The target was the Gp37 protein from Eubacteriales, or possibly one domain of it. The binding site was made mostly of loops, with a short stretch of helix, and a 77-residue minibinder faced it with a sheet of β-strands. Structures and binding outcomes here were all computed, and none is an experimental measurement.

Target sequence: MTFNELQKLLMNETKELLKNMTFLDSNGRDTEILGYPQAADFNGLPGQDLLLQGKEVILPYFLVRLDRVEYRKKDADDKNLGSVVLEINICRCQKDGFYLLTAAIERITHRFLTDPFLQSFWCERAINISFPKKVTPSYFTGEIEMFWNMPELESGGIL

Starting binder: MPGPDHIRMGNMMANVIKEGDEFYVIILNEKYDPYVGSIKSIEENKEKYKEILKDMDVDYDDFIKQAKEIAKAIEAQ

The two are predicted to dock like this:
């Protein structure tokens, strides 16, 4: 079981948890909220297709950021602990976007507080939510910090 | 739809997963202290797991029966 596998599972699960919510781009059009591992990678294509305004379209997105990995050699078998931050970014142009952000966060936290399992991984009960005070004209941003156990299984747990 | 094939009994939550040719069970108590073993290992260490599960108000025979039923369902997929 690898830390990259956990990241992929979290991207997929987060996308499923948010799929029935309505996200808008900066032009007020319905859009899918896309997930990225570690950092956003827009490659410029969707925003550069909007010729009417001559400006890049601002898209809602989320990140699954691997923050810290701890491998410990102790008598306990489950010492591989990883901190992960889910960063959710909702366009500031969306009416009531902050309430949409908190609804998304509550949906994600409720999922993991009621069921800590994600395949062979499980999260600790401690989930920390923060709203960075950084000034960004484009987004309402929230962060969900979780702590994940990555067990070594006998036949498959090499990484 | 209902969540994944978890076992919820007494004060226990458990997940059954297939890894390679074996089925593993991840058992969490109320404090999320983990006990991990294959179904084979849990049966080979029955008395150990009876005590662990008793502390969580879980009957070993009920637990192992359900774990095997979930494993059988996973195999049928």
């Amino acid at each position: 079981m690898t830390f990259n596998e956990l990241q992929k599972l979290l991207m997929n699960e987060t996308k499923e948890l948010l799929k029935n919510m309505t996200f808008l781009d900066s032009n007020g059009r319905d859009t899918e909220i896309l997930g990225y591992p570690q950092a956003a990678d827009f490659n410029g294509l969707p925003g550069q297709d909007l010729l009417l305004q001559g400006k890049e379209v601002i898209l809602p997105y989320f990140l699954v950021r691997l923050d810290r990995v701890e491998y410990r050699k102790k008598d306990a078998d489950d010492k591989n602990l990883g901190s992960v931050v889910l960063e959710i970014n909702i366009c500031r142009c969306q009416k009531d976007g902050f309430y949409l952000l908190t609804a998304a966060i509550e949906r994600i936290t409720h999922r993991f507080l009621t069921d800590p399992f994600l395949q062979s991984f499980w999260c600790e009960r401690a989930i920390n939510i923060s709203f960075p005070k950084k000034v960004t004209p484009s987004y309402f941003t929230g962060e969900i910090e979780m702590f994940w156990n990555m067990p070594e299984l006998e036949s498959g747990g090499i990484l | 739809m209902p969540g994944p094939d978890h076992i919820r009994m007494g004060n226990m939550m458990a997940n059954v997963i297939k890894e390679g040719d074996e089925f593993y069970v991840i058992i969490l108590n109320e404090k999320y202290d983990p006990y991990v073993g294959s179904i084979k290992s849990i049966e080979e260490n029955k008395e150990k797991y009876k005590e662990i599960l008793k502390d969580m108000d879980v009957d070993y025979d009920d637990f192992i029966k359900q774990a095997k039923e979930i494993a059988k369902a996973i195999e049928a997929q």

In the starting model, binder H6, R8 and N15 made hydrogen bonds to target D115, T114 and Q119, respectively. Binder M13, I26, L28, Y32 and P34 covered a patch formed by target P116, F117 and W122, while E19 and Y24 lay against target L153. Every mutation below was made in the binder and judged against the best design so far.

## Round 1: Y24W and L28A

Together, Y24W and L28A were predicted to destabilize the complex. On the binder's third strand, Y24 had rested against target L153, and L28 against F117 and W122. The variant could not be placed reliably, so its contacts were unknown. Tryptophan may have been too bulky or alanine too small, but the pair could not be separated. Both were discarded.

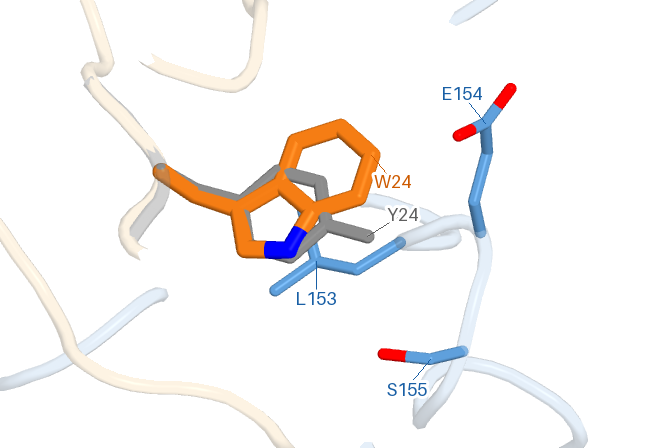
Y24W near target L153, E154 and S155, overlaid on the earlier pose, with the old side chain gray, the new one orange and target residues blue. These views use one predicted model apiece and draw its polar contacts as dashes; only those that persist from model to model count as bonds in the text.

## Round 2: Y32R

Y32R was expected to enhance affinity. The tyrosine, on the fourth strand, had packed against target P116 and R125. Arginine kept those contacts, added E124, and hydrogen-bonded to the backbone of F112, L113 and C123. Binder L28 also gained contact with P116. Arginine's guanidinium group can donate hydrogen bonds in several directions, which probably outweighed repulsion from the nearby target R125. The variant became the best design so far.

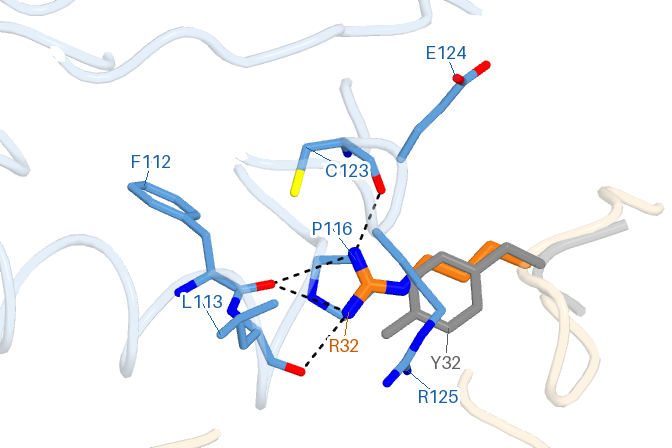
Y32R among target F112, L113, P116, C123, E124 and R125.

## Round 3: L28F

With L28F, the design was predicted to bind much more weakly. Leucine had fitted against target P116, F117 and W122, whereas the variant had no dependable pose. Aromatic neighbours can make phenylalanine look attractive, but its rigid ring may not have suited the available space. L28 was retained.

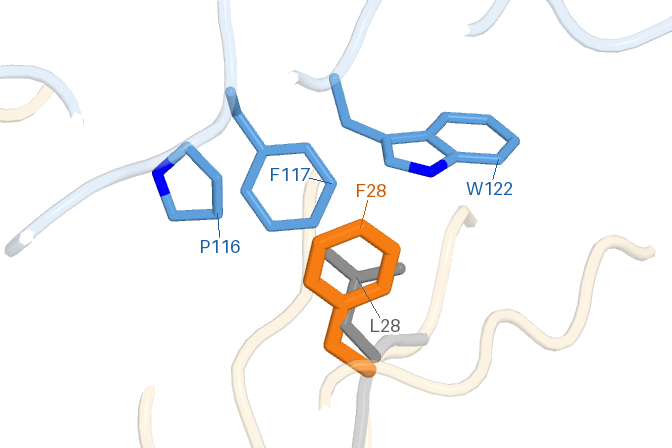
L28F beside target P116, F117 and W122.

## Round 4: M1R and I17F

The combination of M1R and I17F was predicted to be advantageous. Binder residue 1, in the N-terminal loop, only grazed target D115 before and after. On the second strand, F17 touched target S120 and L153, as isoleucine had, and binder E19 gained contact with target M1. The broader ring may have covered this surface better, although this round alone could not assign the credit. Both mutations were carried forward.

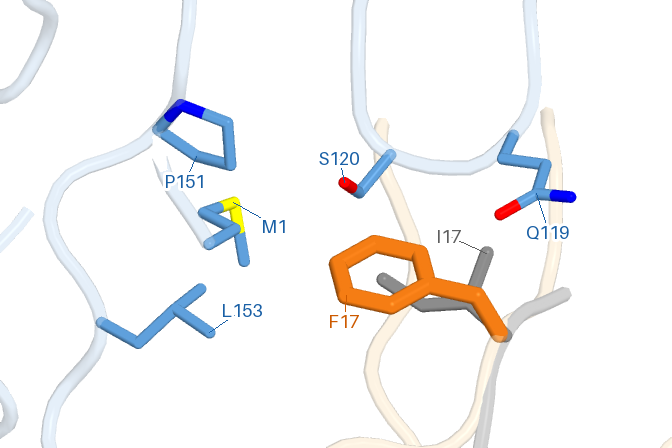
I17F with target M1, Q119, S120, P151 and L153.

## Round 5: Y24F

Y24F was predicted to be tolerated, with little change either way. Removing the hydroxyl cost a hydrogen bond to the backbone of target S155, but the ring still packed against L153. That bond therefore seemed to contribute little, as is common when water can serve as an alternative partner. Y24 stayed.

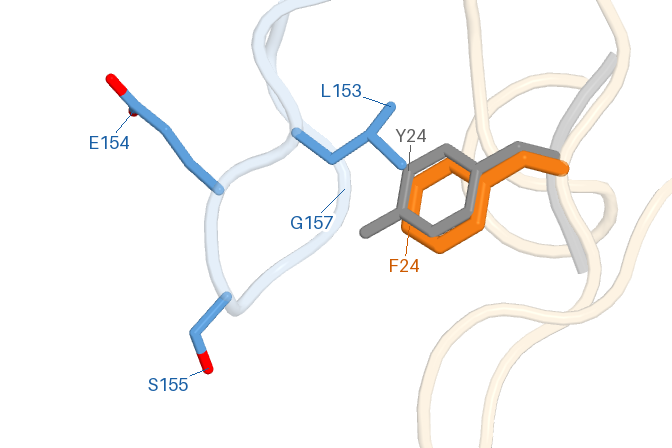
Y24F near target L153, E154, S155 and G157.

## Round 6: P2A

Affinity was expected to remain about the same with P2A. Proline and alanine alike only brushed target D115 from the binder's N-terminal loop, and binder E19 lost its contact with target M1. Proline's rigidity appeared unimportant here. The mutation was not kept.

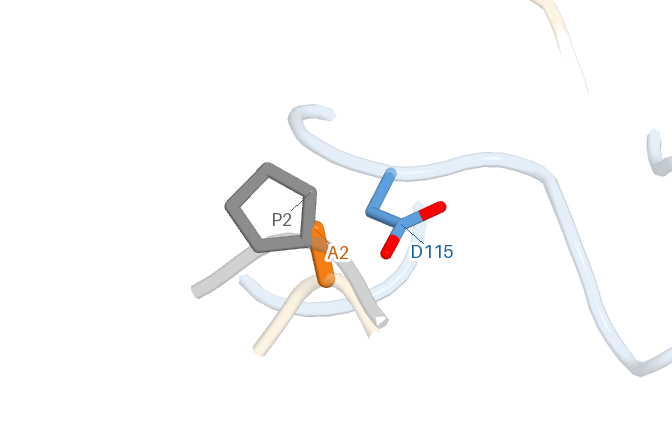
P2A next to target D115.

## Round 7: R1L

R1L was predicted to be neutral. Like arginine, leucine at the binder's tip made only glancing contact with target D115. The positive charge seemed to offer little despite the nearby acid, which pointed to I17F as the likelier source of the gain in round 4. R1 remained.

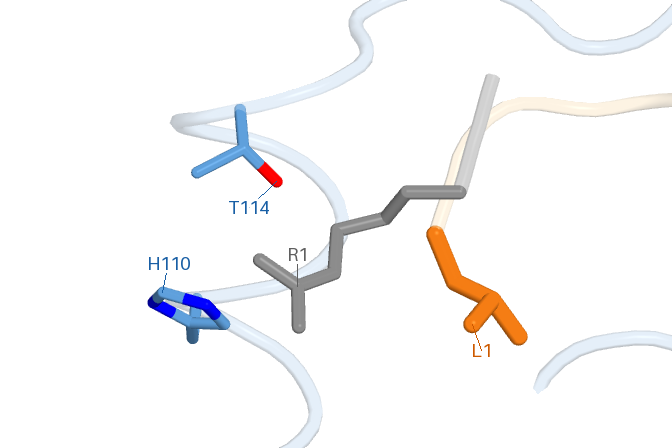
R1L with target H110 and T114.

## Round 8: I26M

The I26M variant was expected to be a weaker binder. From the third strand, isoleucine had packed against target F117, S120 and W122. Methionine kept the aromatic partners and reached P151, but left S120. Isoleucine's branched side chain favors strands and has less freedom to lose on binding, which may explain the preference. I26 was kept.

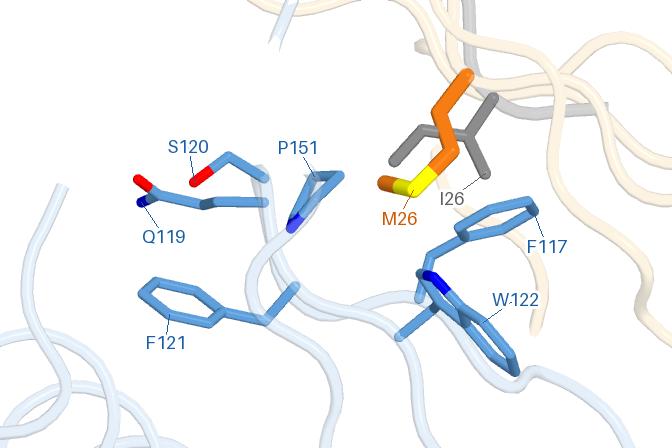
I26M among target F117, S120, W122 and P151.

## Round 9: E19F

E19F was predicted to stabilize the complex. Glutamate, on the second strand, had lain against target M1 and L153, both with hydrophobic side chains. Phenylalanine kept these partners, and binder F17 gained contact with target Q119. A nonpolar ring probably suited this surface better than a carboxylate, which is costly to pull away from water. This became the best design so far.

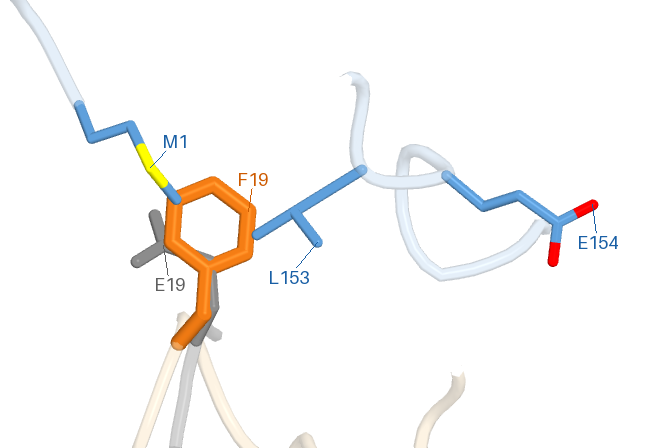
E19F against target M1, L153 and E154.

## Round 10: P2L

P2L was predicted to make the design bind more tightly. Proline had skimmed target D115, and leucine lightly touched both T114 and D115. Since alanine had made no difference, the larger side chain may have mattered, but such slight contacts did not explain the gain. L2 was carried forward.

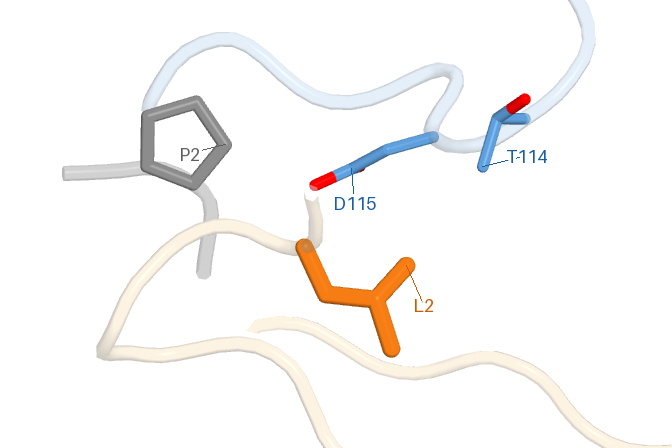
P2L near target T114 and D115, with the old binder overlaid on the new pose.

## Round 11: F19Y

F19Y was expected to reduce affinity sharply. Phenylalanine had packed against target M1, L153 and S155. Tyrosine kept M1 and L153 and hydrogen-bonded to the M1 backbone, but lost S155. Binder L2 settled against target D115, while F17 lost Q119. As with glutamate, a polar group seemed poorly suited to position 19, even when it found a hydrogen-bond partner. F19 stayed.

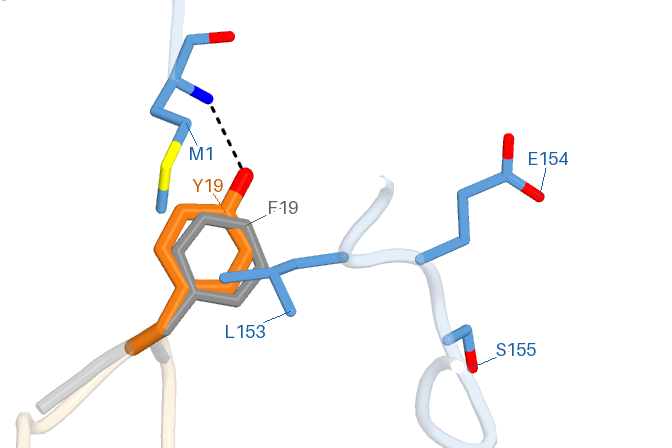
F19Y beside target M1, L153, E154 and S155.

## Round 12: R8D and R32F

Introduced together, R8D and R32F were predicted to be damaging. On the first strand, R8 had hydrogen-bonded to the backbone of target T114, while aspartate made no lasting contact. F32 still packed against target P116 and R125, but could not replace arginine's bonds to the backbone of L113, C123 and E124. Binder F17 gained contact with target M1. Either loss of a hydrogen-bond donor could have been responsible, and both arginines were retained.

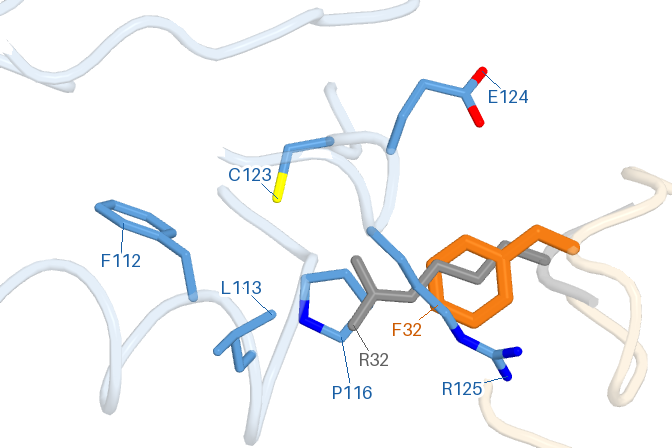
R32F among target L113, P116, C123, E124 and R125.

## Round 13: N15F and V36Y

N15F with V36Y was predicted to destabilize the complex severely. N15, on the second strand, had packed against target F117 and hydrogen-bonded to the Q119 backbone. V36, on the fourth, had touched target P151. No trustworthy pose emerged for the variant. Phenylalanine cannot make asparagine's side-chain hydrogen bond, and either ring might have crowded the interface, so the cause remained uncertain. Neither was adopted.

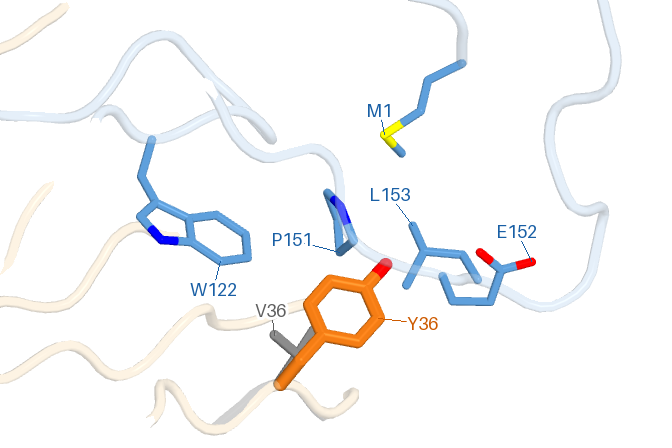
V36Y near target W122, P151 and L153, with the variant overlaid on the earlier pose.

## Round 14: F17I

The reversion F17I was expected to give a far weaker binder. Phenylalanine had spanned target Q119, S120 and L153, but isoleucine reached only S120. Farther away, binder G3 lost a backbone hydrogen bond to target D115, and H6 lost its packing there. New contacts from binder F19 to target E154 and from L28 to P116 evidently did not compensate. Tested alone, this change supported the value of the ring, and F17 was kept.

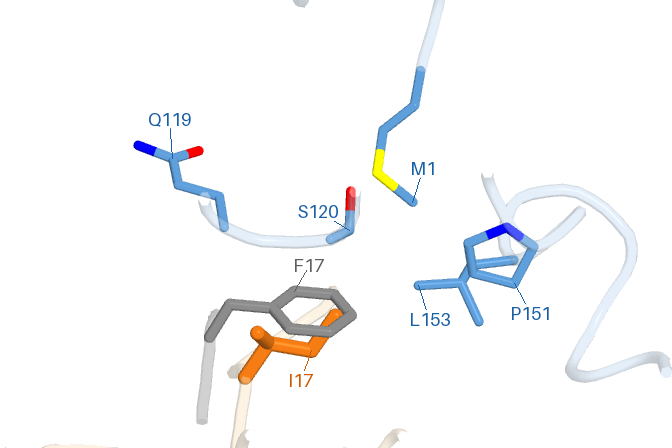
F17I with target Q119, S120, P151 and L153.

## Round 15: I26M

Tried on the updated design, I26M was again predicted to reduce affinity. Methionine once more traded target S120 for P151 while keeping F117 and W122. Binder V36 lost its own contact with P151, and R32 exchanged packing on target E124 for W122. The longer side chain may have displaced a neighbour instead of adding useful surface. I26 remained.

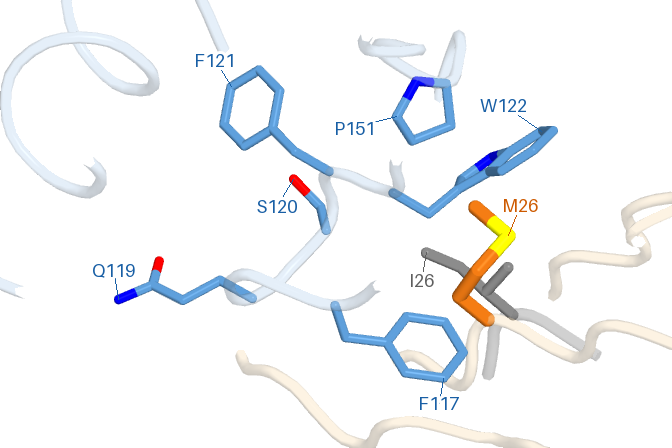
I26M beside target F117, S120, W122 and P151.

## Round 16: L28F and P34E

L28F combined with P34E was predicted to be highly damaging. F28 added target P116 to leucine's contacts with F117 and W122. On the fourth strand, E34 packed against target W122, as proline had, and formed a salt bridge with K79. However, binder R32 lost its hydrogen bonds to the backbone of target L113 and E124, along with its packing on E124. That disruption may have outweighed the new contacts. L28F had already fared badly alone, so the effect of P34E was unclear. Both were discarded.

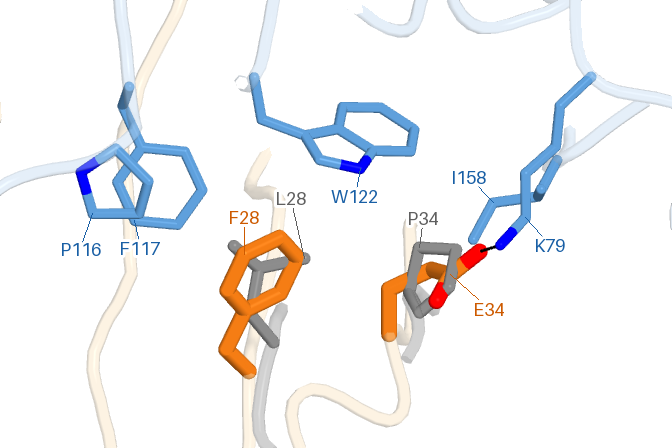
L28F and P34E with target K79, P116, F117 and W122.

## Round 17: R32K

R32K was predicted to weaken binding greatly. Lysine preserved the charge but only grazed target P116 and C123, losing arginine's backbone hydrogen bonds and its packing against E124 and R125. Binder F17 gained contact with target M1. The guanidinium group's reach and bonding geometry thus appeared to matter more than positive charge alone. R32 was retained.

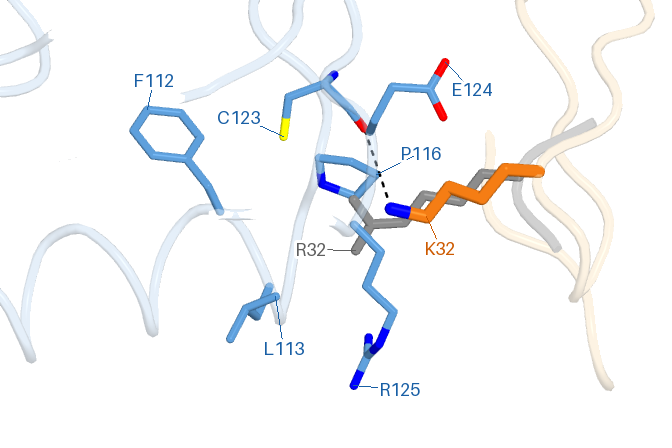
R32K among target L113, P116, C123, E124 and R125.

## The resulting design

The best design overall came from round 10 and carried M1R, P2L, I17F, E19F and Y32R. It was predicted to bind much more tightly than the starting binder, with a confidently modelled interface.

Final binder: RLGPDHIRMGNMMANVFKFGDEFYVIILNEKRDPYVGSIKSIEENKEKYKEILKDMDVDYDDFIKQAKEIAKAIEAQ

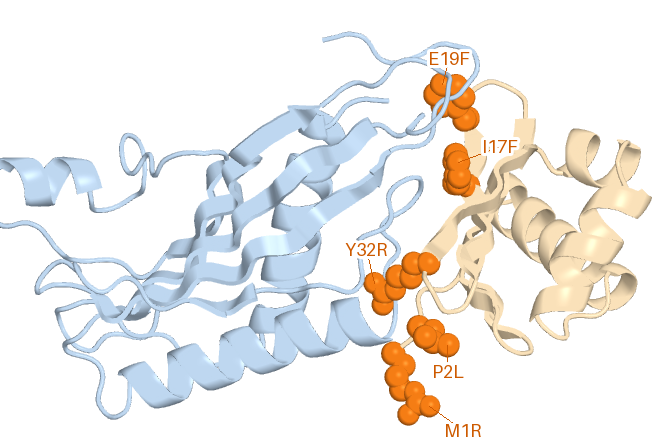
The final complex, with the target pale blue, the binder pale orange and side chains that differ from the start as orange spheres.

## What the predictions favored

The predictions favored arginine at binder position 32, where it hydrogen-bonded to the backbone of target L113, C123 and E124. They favored phenylalanine at both 17 and 19, covering the surface around target L153, and the branched aliphatic residues I26 and L28 against target F117 and W122. Position 24 accepted tyrosine or phenylalanine. Leucine was preferred at position 2 for unclear reasons, while position 1 seemed indifferent.

Binder G3, H6, R8 and N15 supplied further hydrogen bonds to target T114, D115 and Q119, and M13, P34 and V36 completed the packing, although none was tested alone. The choices to avoid were lysine at 32, isoleucine at 17, polar groups at 19, methionine at 26 and phenylalanine at 28. Across this site, the models favored close nonpolar fit and well-placed bonds to the target's backbone, and an added hydrogen bond or salt bridge did not guarantee a predicted gain.